The site on nitroreductase from Actinomycetes poses a mixed chemical problem. Greasy side chains lie next to a cluster of positive charge on the same helical surface, with glycine-rich loops and exposed backbone close by. A binder has to cover the greasy part with matching nonpolar surface, answer the positive charge with acidic groups, and avoid burying a polar group that finds no partner. The binder here is a 70-residue minibinder. Every structure below, and every gain, loss or tie, is a computed estimate and not a laboratory measurement.

Target, nitroreductase: MSFSHTTGTRGARQPGGRLVAWVNRRTVKKIRTKGGKVMGMNALVLTTIGRKSGQERATPVGWFPGPDGTWIIVASAAGAASNPAWYLNLAAHPDEVTIELDGQKIPVSAQELHGDERDAAWAQITAAAPNFAKYEVRTDRVLPVLRLTRRS

Starting binder: MTVKEYIKIQKALFKIVEDDIDKRVLYVKDVVEAYEKEGEDSEEIRKILDDSLDFLTSKIVYHMNLDSED

This is the structural model for those sequences.
Amino acid sequence: MSFSHTTGTRGARQPGGRLVAWVNRRTVKKIRTKGGKVMGMNALVLTTIGRKSGQERATPVGWFPGPDGTWIIVASAAGAASNPAWYLNLAAHPDEVTIELDGQKIPVSAQELHGDERDAAWAQITAAAPNFAKYEVRTDRVLPVLRLTRRS
Amino acid sequence: MTVKEYIKIQKALFKIVEDDIDKRVLYVKDVVEAYEKEGEDSEEIRKILDDSLDFLTSKIVYHMNLDSED
């Protein structure tokens, strides 16, 4: 299954800029020094290869448990009409991804879920984090759901 | 950061999450309002506000997944 590159014609305004960058840098630092839970929430540092720059880009991302010790992440961007940049980086370089949690750097491959597999994951995600159902309503973009699997 | 700086940054973040209010955001708003009224600056209060900032930033990270460059 390939990456969907979904897009919408409507969606939430996506606040950006220096304040969001500051939040992300603070959270990366917290994950790296204190582990993969931030105030009781599962978080990891996702490192992708920038599709334009070719440089590594580190982004904090929330995750959900997947089958067989995999990690599920959602390209929600708060229900914006466009996918977050890290999704585009993943799609361009799905086998050049690293996650960091609990003091470990783990090489992973990214796979987007589709059909029944996506639907089952989405049901579990919205049960665990109801805000994702709100994001789904805010946009006509189908929010990509990705599974990260340990490489070697 | 001082107490005033903690309050200022968290008020700026409220505008980022204004369309996604939940229990975590409401808790942080209550904390910020209480210590703004106090007007006191102490290490104990700074620790409380550091924790409330983490409540707010974790919501932004966990749910919003905002852009990185490229």

In the starting model, three binder helices and the loops around them share the work. I9, L13 and I16 on helix 1 cover target residues P15, L19, W22 and V23. On helix 3, D50 and D54 form salt bridges with target R26 and K30, while F55, S58, V61 and Y62 run along a surface that includes target T27, V38, M39, M41 and V61. R24 on helix 2 reaches the backbone of target M39. The C-terminal loop, from N65 onward, lies against target residues such as V20, P84 and A85.

This starting binder is the first template. Each candidate is judged against the template current at that point.

Candidate 1: R24A + L66F

R24, on helix 2, hydrogen-bonds through its side chain to the backbone of target M39 and rests against M41. L66, in the C-terminal loop, sits against target Q14 and V20. The candidate trims the first to alanine and enlarges the second to phenylalanine. Together the changes are expected to hurt badly, and the template stays as it is. The model finds no binding arrangement it can trust, so there are no new contacts to read. Alanine cannot supply arginine's polar reach, which may contribute, but the pair leaves the blame unassigned.

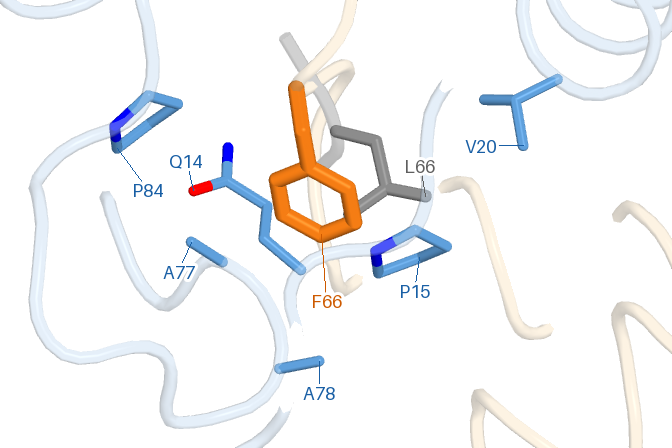
Close-up of L66F, with the old side chain in gray, the new one in orange and target residues Q14, P15, V20, A77, A78 and P84 in blue. Throughout, dashed lines are the polar contacts of just the one model drawn; the text follows the consensus of the predictions, so the two can differ.

Candidate 2: R24M + H63I

R24 again starts with its hydrogen bond to the M39 backbone and its contact with M41. H63, on helix 3, touches target N131, F132 and Y135, with hydrogen bonds to N131 and, through its own backbone, to S76. Methionine and isoleucine replace them. The candidate comes out far behind in the prediction and is dropped. Once more the modelled complex is too uncertain to interpret. Both changes swap a polar side chain for a nonpolar one, which may cost hydrogen bonds, though the result cannot be pinned on either.

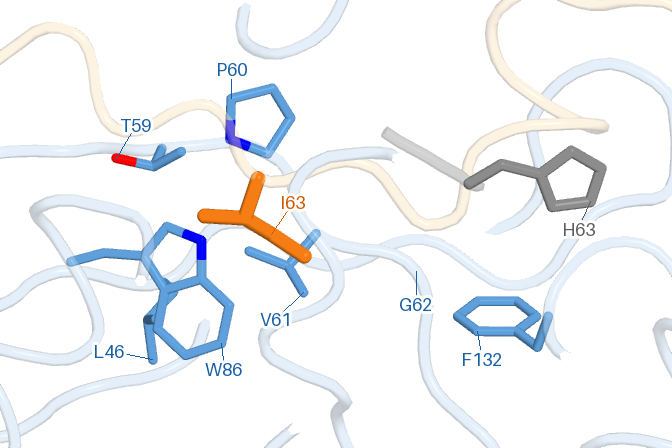
Close-up of H63I, with the variant laid onto the earlier design's pose and target residues L46, T59, P60, V61, G62, W86 and F132 shown.

Candidate 3: F55E

F55, on helix 3, places its aromatic ring against target M39. This single change puts a negatively charged glutamate there. It is expected to hurt, by a plain margin, and the template is kept. E55 retains only a marginal contact with M39, and the contact between binder I9 and target L19 also disappears. A likely reason is that a charged side chain is a poor match for methionine's nonpolar surface.

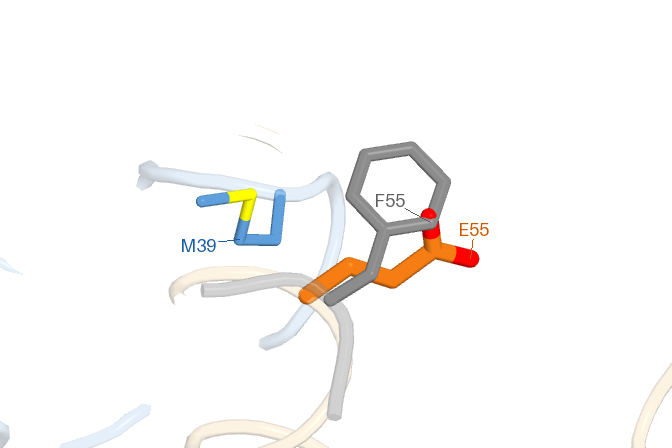
Close-up of F55E beside target residue M39.

Candidate 4: I21E

I21 lies in the loop between helices 1 and 2, at the fringe of the interface, where it only grazes target K134. Glutamate adds a negative charge close to that lysine. The prediction sees no real difference, so the change is not carried forward. E21 still only grazes K134 and forms no salt bridge with it, although nearby binder E18 gains one with target R138. Opposite charges alone, it seems, are not enough here without a closer contact.

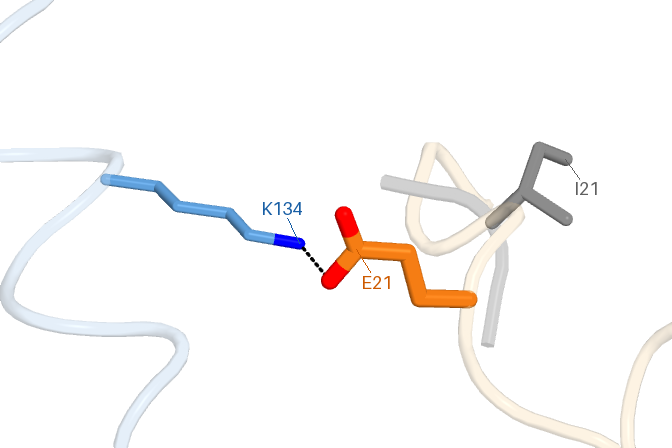
Close-up of I21E near target residue K134, with the old binder laid onto the new pose.

Candidate 5: I9V + H63L

I9, on helix 1, touches target L19 and W22. H63 has the contacts described for candidate 2. Valine shortens the first, and leucine makes the second nonpolar. The candidate ends up level with the template, which remains in place. V9 keeps W22 but loses L19. L63 still meets N131, and its backbone now hydrogen-bonds to Y135. The histidine's side-chain hydrogen bond therefore looks dispensable in this setting, perhaps because the remaining contacts make up for it.

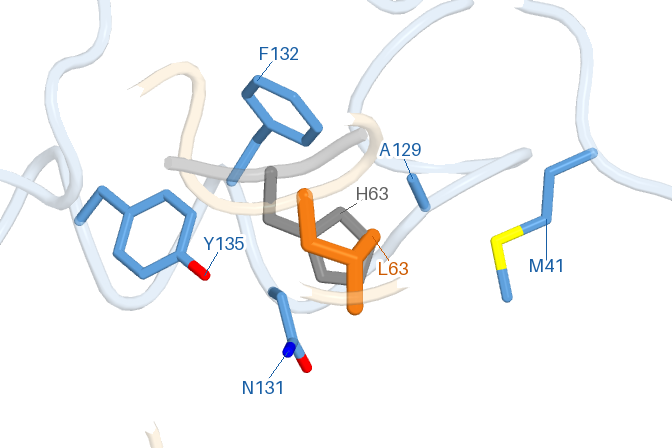
Close-up of H63L with target residues M41, A129, N131, F132 and Y135.

Candidate 6: S58F

S58 sits on the face of helix 3 turned toward the target, where its small polar side chain meets only V38. Phenylalanine brings a large aromatic ring to the same spot. This candidate comes out ahead in the prediction and becomes the new template, so F58 is carried forward. The ring now touches target T27, G36, K37, V38 and A43. The probable gain is simply more nonpolar surface covered. Elsewhere, R24 picks up a contact with M39, and the backbone of D50 hydrogen-bonds to R26.

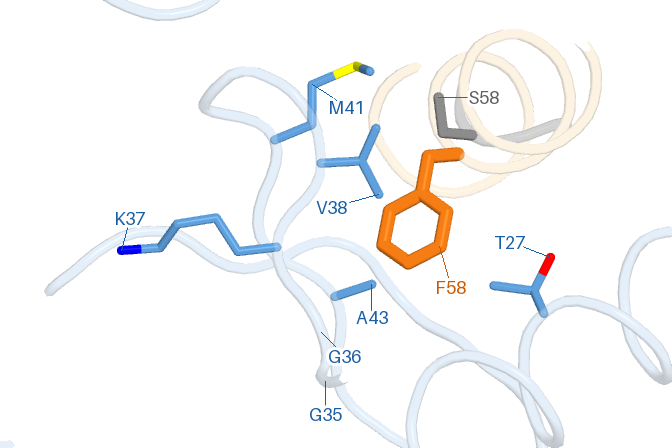
Close-up of S58F with target residues T27, G35, G36, K37, V38, M41 and A43.

Candidate 7: R24F + E69D

In the F58 template, R24 hydrogen-bonds to the backbone of target M39 and also lies against that residue. E69, near the C-terminus, only just reaches G17. The candidate installs phenylalanine at the first position and the shorter, equally charged aspartate at the second. It is expected to hurt severely, and the template holds. F24 has no lasting contact with the target, while D69 is as peripheral as E69 was. An aromatic ring cannot replace arginine's charge and hydrogen bonding, a plausible cause, although the two changes were never separated.

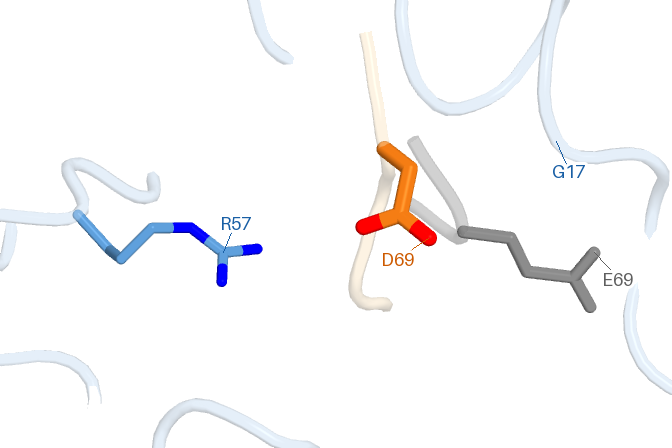
Close-up of E69D with target residues G17 and R57.

Candidate 8: D54K

D54, on helix 3, forms salt bridges with target R26 and K30 and also rests against K30. Lysine reverses its charge. The prediction puts this candidate far behind, and it is discarded. K54 still lies against K30, but both salt bridges are gone, as are hydrogen bonds made elsewhere by D50, M64 and N65. Like charges repel, so a lysine facing an arginine and a lysine is a reasonable explanation.

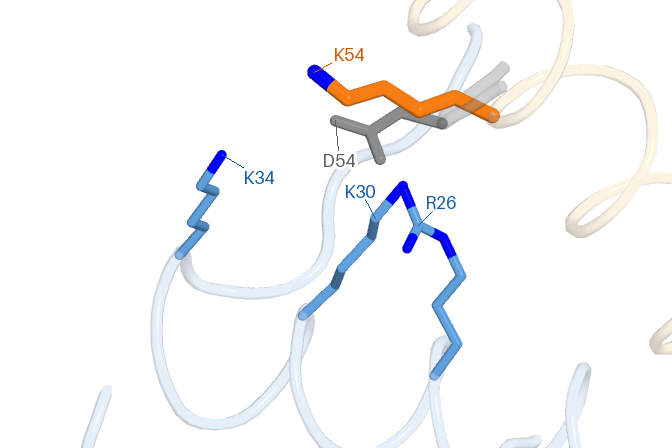
Close-up of D54K with target residues R26, K30 and K34.

Candidate 9: D70W

D70 is the last residue of the binder and comes only marginally near target A21. Tryptophan offers a much larger, mostly nonpolar surface. The outcome is a tie, so the template keeps its aspartate. W70 does find a new neighbor in target A85. One extra contact at the chain end apparently adds little, and the contacts do not say more than that.

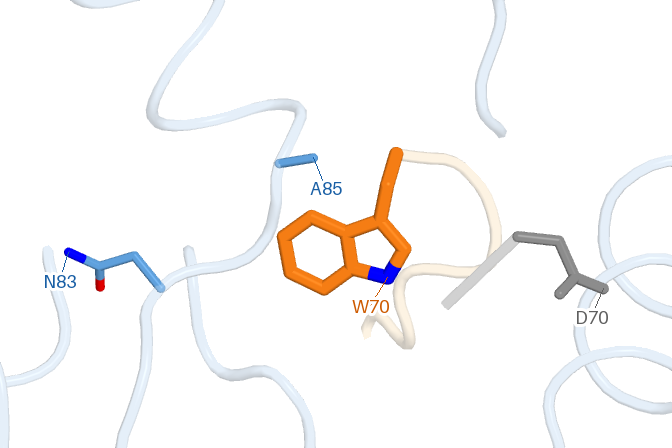
Close-up of D70W with target residues N83 and A85, the old binder laid onto the new pose.

Candidate 10: Y62L + S68A

Y62, on helix 3, touches target M41, N42 and F64. S68, in the C-terminal loop, sits against V20. Leucine removes the tyrosine's ring and hydroxyl, and alanine removes the serine's hydroxyl. Neither gain nor loss is predicted for the pair, and neither change is kept. L62 meets M41, A43, V61 and G62 instead, while A68 is left with a faint contact to N24. Leucine is nonpolar too, which may be why it can stand in for tyrosine on this surface.

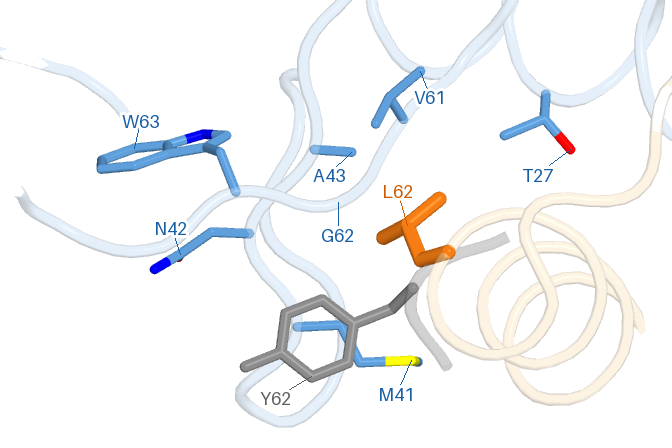
Close-up of Y62L with target residues T27, M41, N42, A43, V61, G62 and W63.

Candidate 11: D67E

D67, in the C-terminal loop, touches target P84 and A85, and its side chain hydrogen-bonds to the backbone of A85. Glutamate keeps the charge and adds length. The two versions are predicted to perform about equally, and the template is unchanged. E67 repeats all of the aspartate's contacts, which fits the result: the same acidic group can do the same job from a slightly longer side chain.

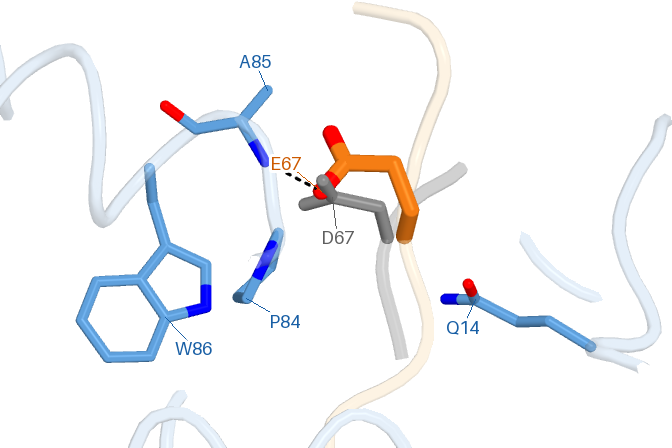
Close-up of D67E with target residues Q14, P84, A85 and W86.

Candidate 12: D19W + E69Q

D19, in the loop after helix 1, hydrogen-bonds to target R138 through its own backbone. E69 again has only its slight contact with G17. Tryptophan and glutamine take their places. No net change is expected, so both are set aside. W19 keeps the backbone hydrogen bond and adds contacts with Y135 and R138, and Q69 reaches R57. Meanwhile, neighboring D20 gives up its salt bridge with R138 and forms one with K134. The gains and losses may cancel.

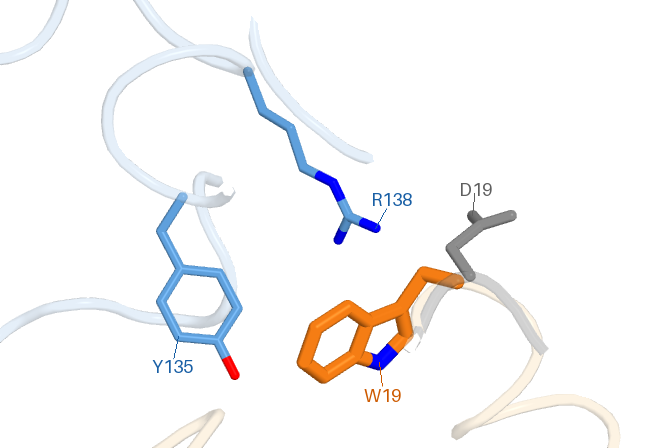
Close-up of D19W with target residues Y135 and R138.

Candidate 13: L13I + F58E

L13, on helix 1, sits against target L19. F58 covers T27, G36, K37, V38 and A43. Isoleucine is a near relative of leucine, whereas glutamate replaces the aromatic ring with a charged chain. The candidate falls far behind in the prediction, and the template survives. I13 has only weak contact with L19 and V23, and E58 touches M39 and M41 in place of the ring's former neighbors. Losing that aromatic coverage probably matters, but the change at L13 came along with it and may share the cost.

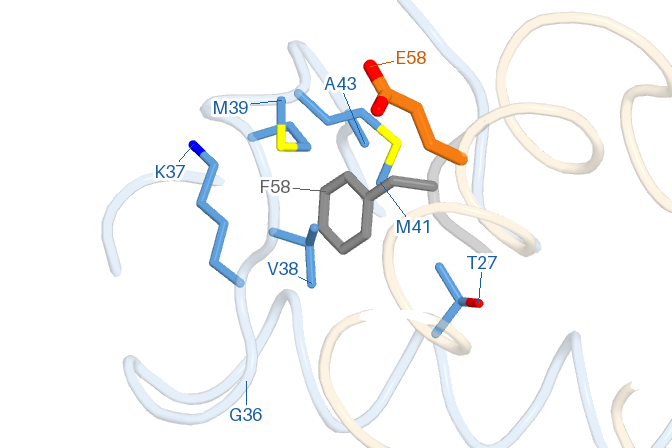
Close-up of F58E with target residues T27, G36, K37, V38, M39, M41 and A43.

Candidate 14: I16L + H63F

I16, at the end of helix 1, touches target P15 and L19. H63 in this template lies against N131 and Y135 and makes a backbone hydrogen bond to S76. Leucine and phenylalanine are the replacements. The candidate matches the template without beating it, so nothing is carried over. L16 has the same neighbors as before. F63 keeps the backbone bond and spreads over A129, N131, F132 and Y135. Why the wider contact brings no gain is not evident from the model.

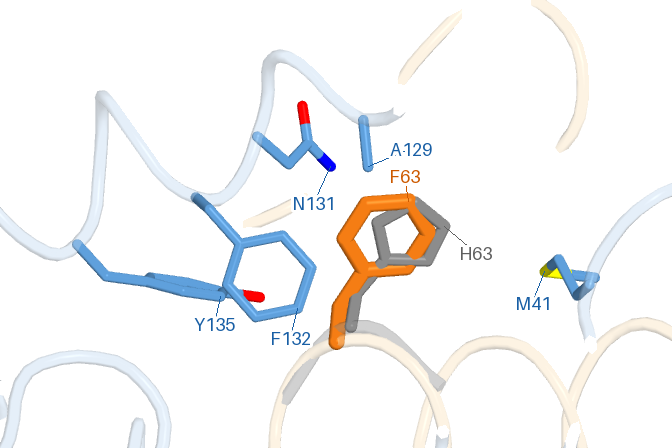
Close-up of H63F with target residues M41, A129, N131, F132 and Y135.

Candidate 15: V61L

Binder V61, on helix 3, fits against target T27, P60 and V61. Leucine is equally nonpolar but one carbon larger. The change is expected to hurt, plainly though not drastically, and valine stays. L61 keeps all three neighbors and adds A43, so its own contacts do not explain the drop. Elsewhere, L66 loses a backbone hydrogen bond to N24. The extra bulk may disturb a close fit, but that is only a guess.

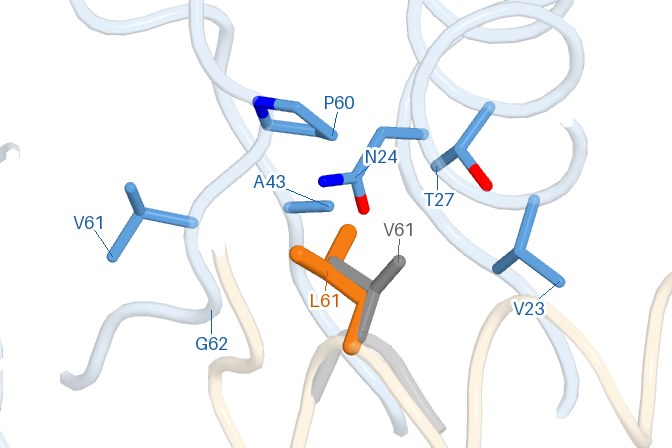
Close-up of V61L with target residues V23, N24, T27, A43, P60, V61 and G62.

Candidate 16: D54S

D54 returns, with its salt bridges to target R26 and K30. This time the replacement is serine, small and uncharged. It scores as a near equal of the template, which is retained. S54 hydrogen-bonds to R26, while both salt bridges disappear. Serine is polar but carries no positive charge, so it avoids the repulsion suspected for lysine at this position.

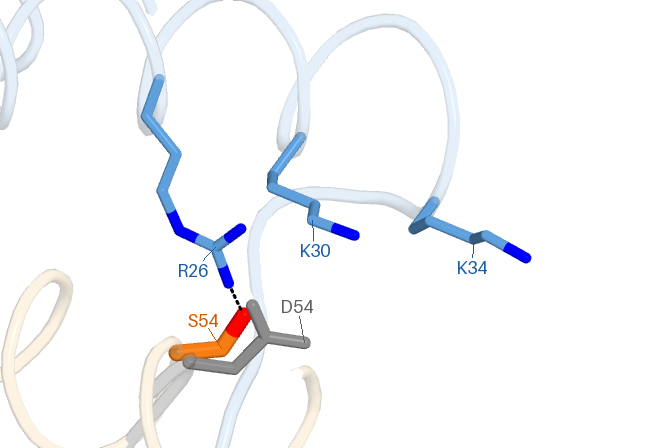
Close-up of D54S with target residues R26, K30 and K34.

Candidate 17: F55V + F58W

In the template, F55 rests against target M41, and F58 covers T27, G36, K37, V38 and A43. Valine makes the first side chain smaller, and tryptophan makes the second larger. The pair is expected to help, and both changes enter the template. V55 now meets M39. W58 touches T27, K30, I31, G36, V38, M41 and A43, and its side chain hydrogen-bonds to the backbone of G36 and M41. Tryptophan's larger aromatic surface, together with its ability to hydrogen-bond, is a likely contributor, but the share owed to valine is unknown.

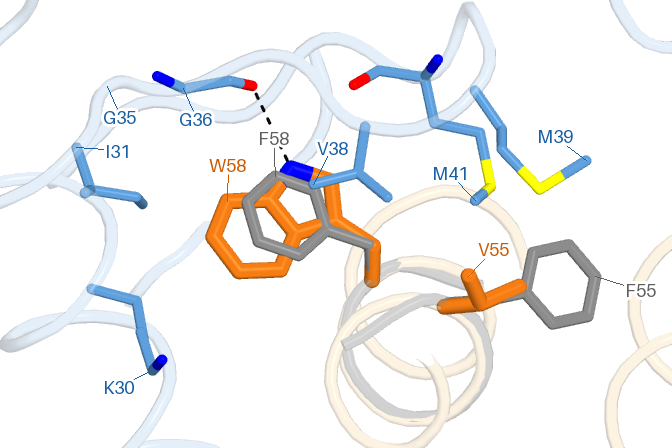
Close-up of F58W and F55V with target residues K30, I31, G35, G36, V38, M39 and M41.

What this target wants from a binder

The last template is the overall best, with V55 and W58 as its only differences from the starting binder. It is predicted to be far better than that start, and its modelled interface is confident.

Final binder: MTVKEYIKIQKALFKIVEDDIDKRVLYVKDVVEAYEKEGEDSEEIRKILDDSLDVLTWKIVYHMNLDSED

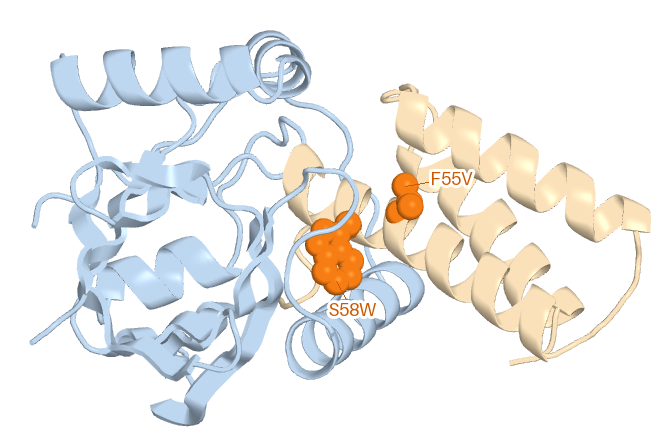
The whole final complex, with the target in pale blue, the binder in pale orange and the side chains that differ from the start as orange spheres.

The predictions favor a large aromatic side chain at binder position 58, facing target T27, G36, V38 and A43. Phenylalanine beats serine there on its own, and tryptophan does better still when paired with V55. Glutamate is best avoided, although it was tried only alongside L13I.

Position 55, near target M39 and M41, favors a nonpolar residue. Glutamate alone is predicted to hurt, while valine appears in the best design, untested by itself.

Position 54 faces target R26 and K30 and should not be positive. Aspartate and serine come out about even, so a salt bridge here looks useful in principle but not essential. D50 makes salt bridges with the same two residues and was never varied.

Arginine at position 24 looks worth keeping for its hydrogen bond to the M39 backbone. Alanine, methionine and phenylalanine all accompany large predicted losses, though each came with a second change. At position 61, valine is favored over leucine, a reminder that added bulk does not always pay.

Other positions appear more forgiving. Binder residues 21, 67 and 70 each accept the single replacement tried. Position 63 tolerates leucine and phenylalanine in paired changes, and its isoleucine result is clouded by R24M. Leucine at 62 and tryptophan at 19 also pass without predicted harm, again in pairs. Overall, the predictions favor broad aromatic cover at the center of helix 3, no added positive charge beside R26 and K30, and no acidic group on the greasy surface around M39.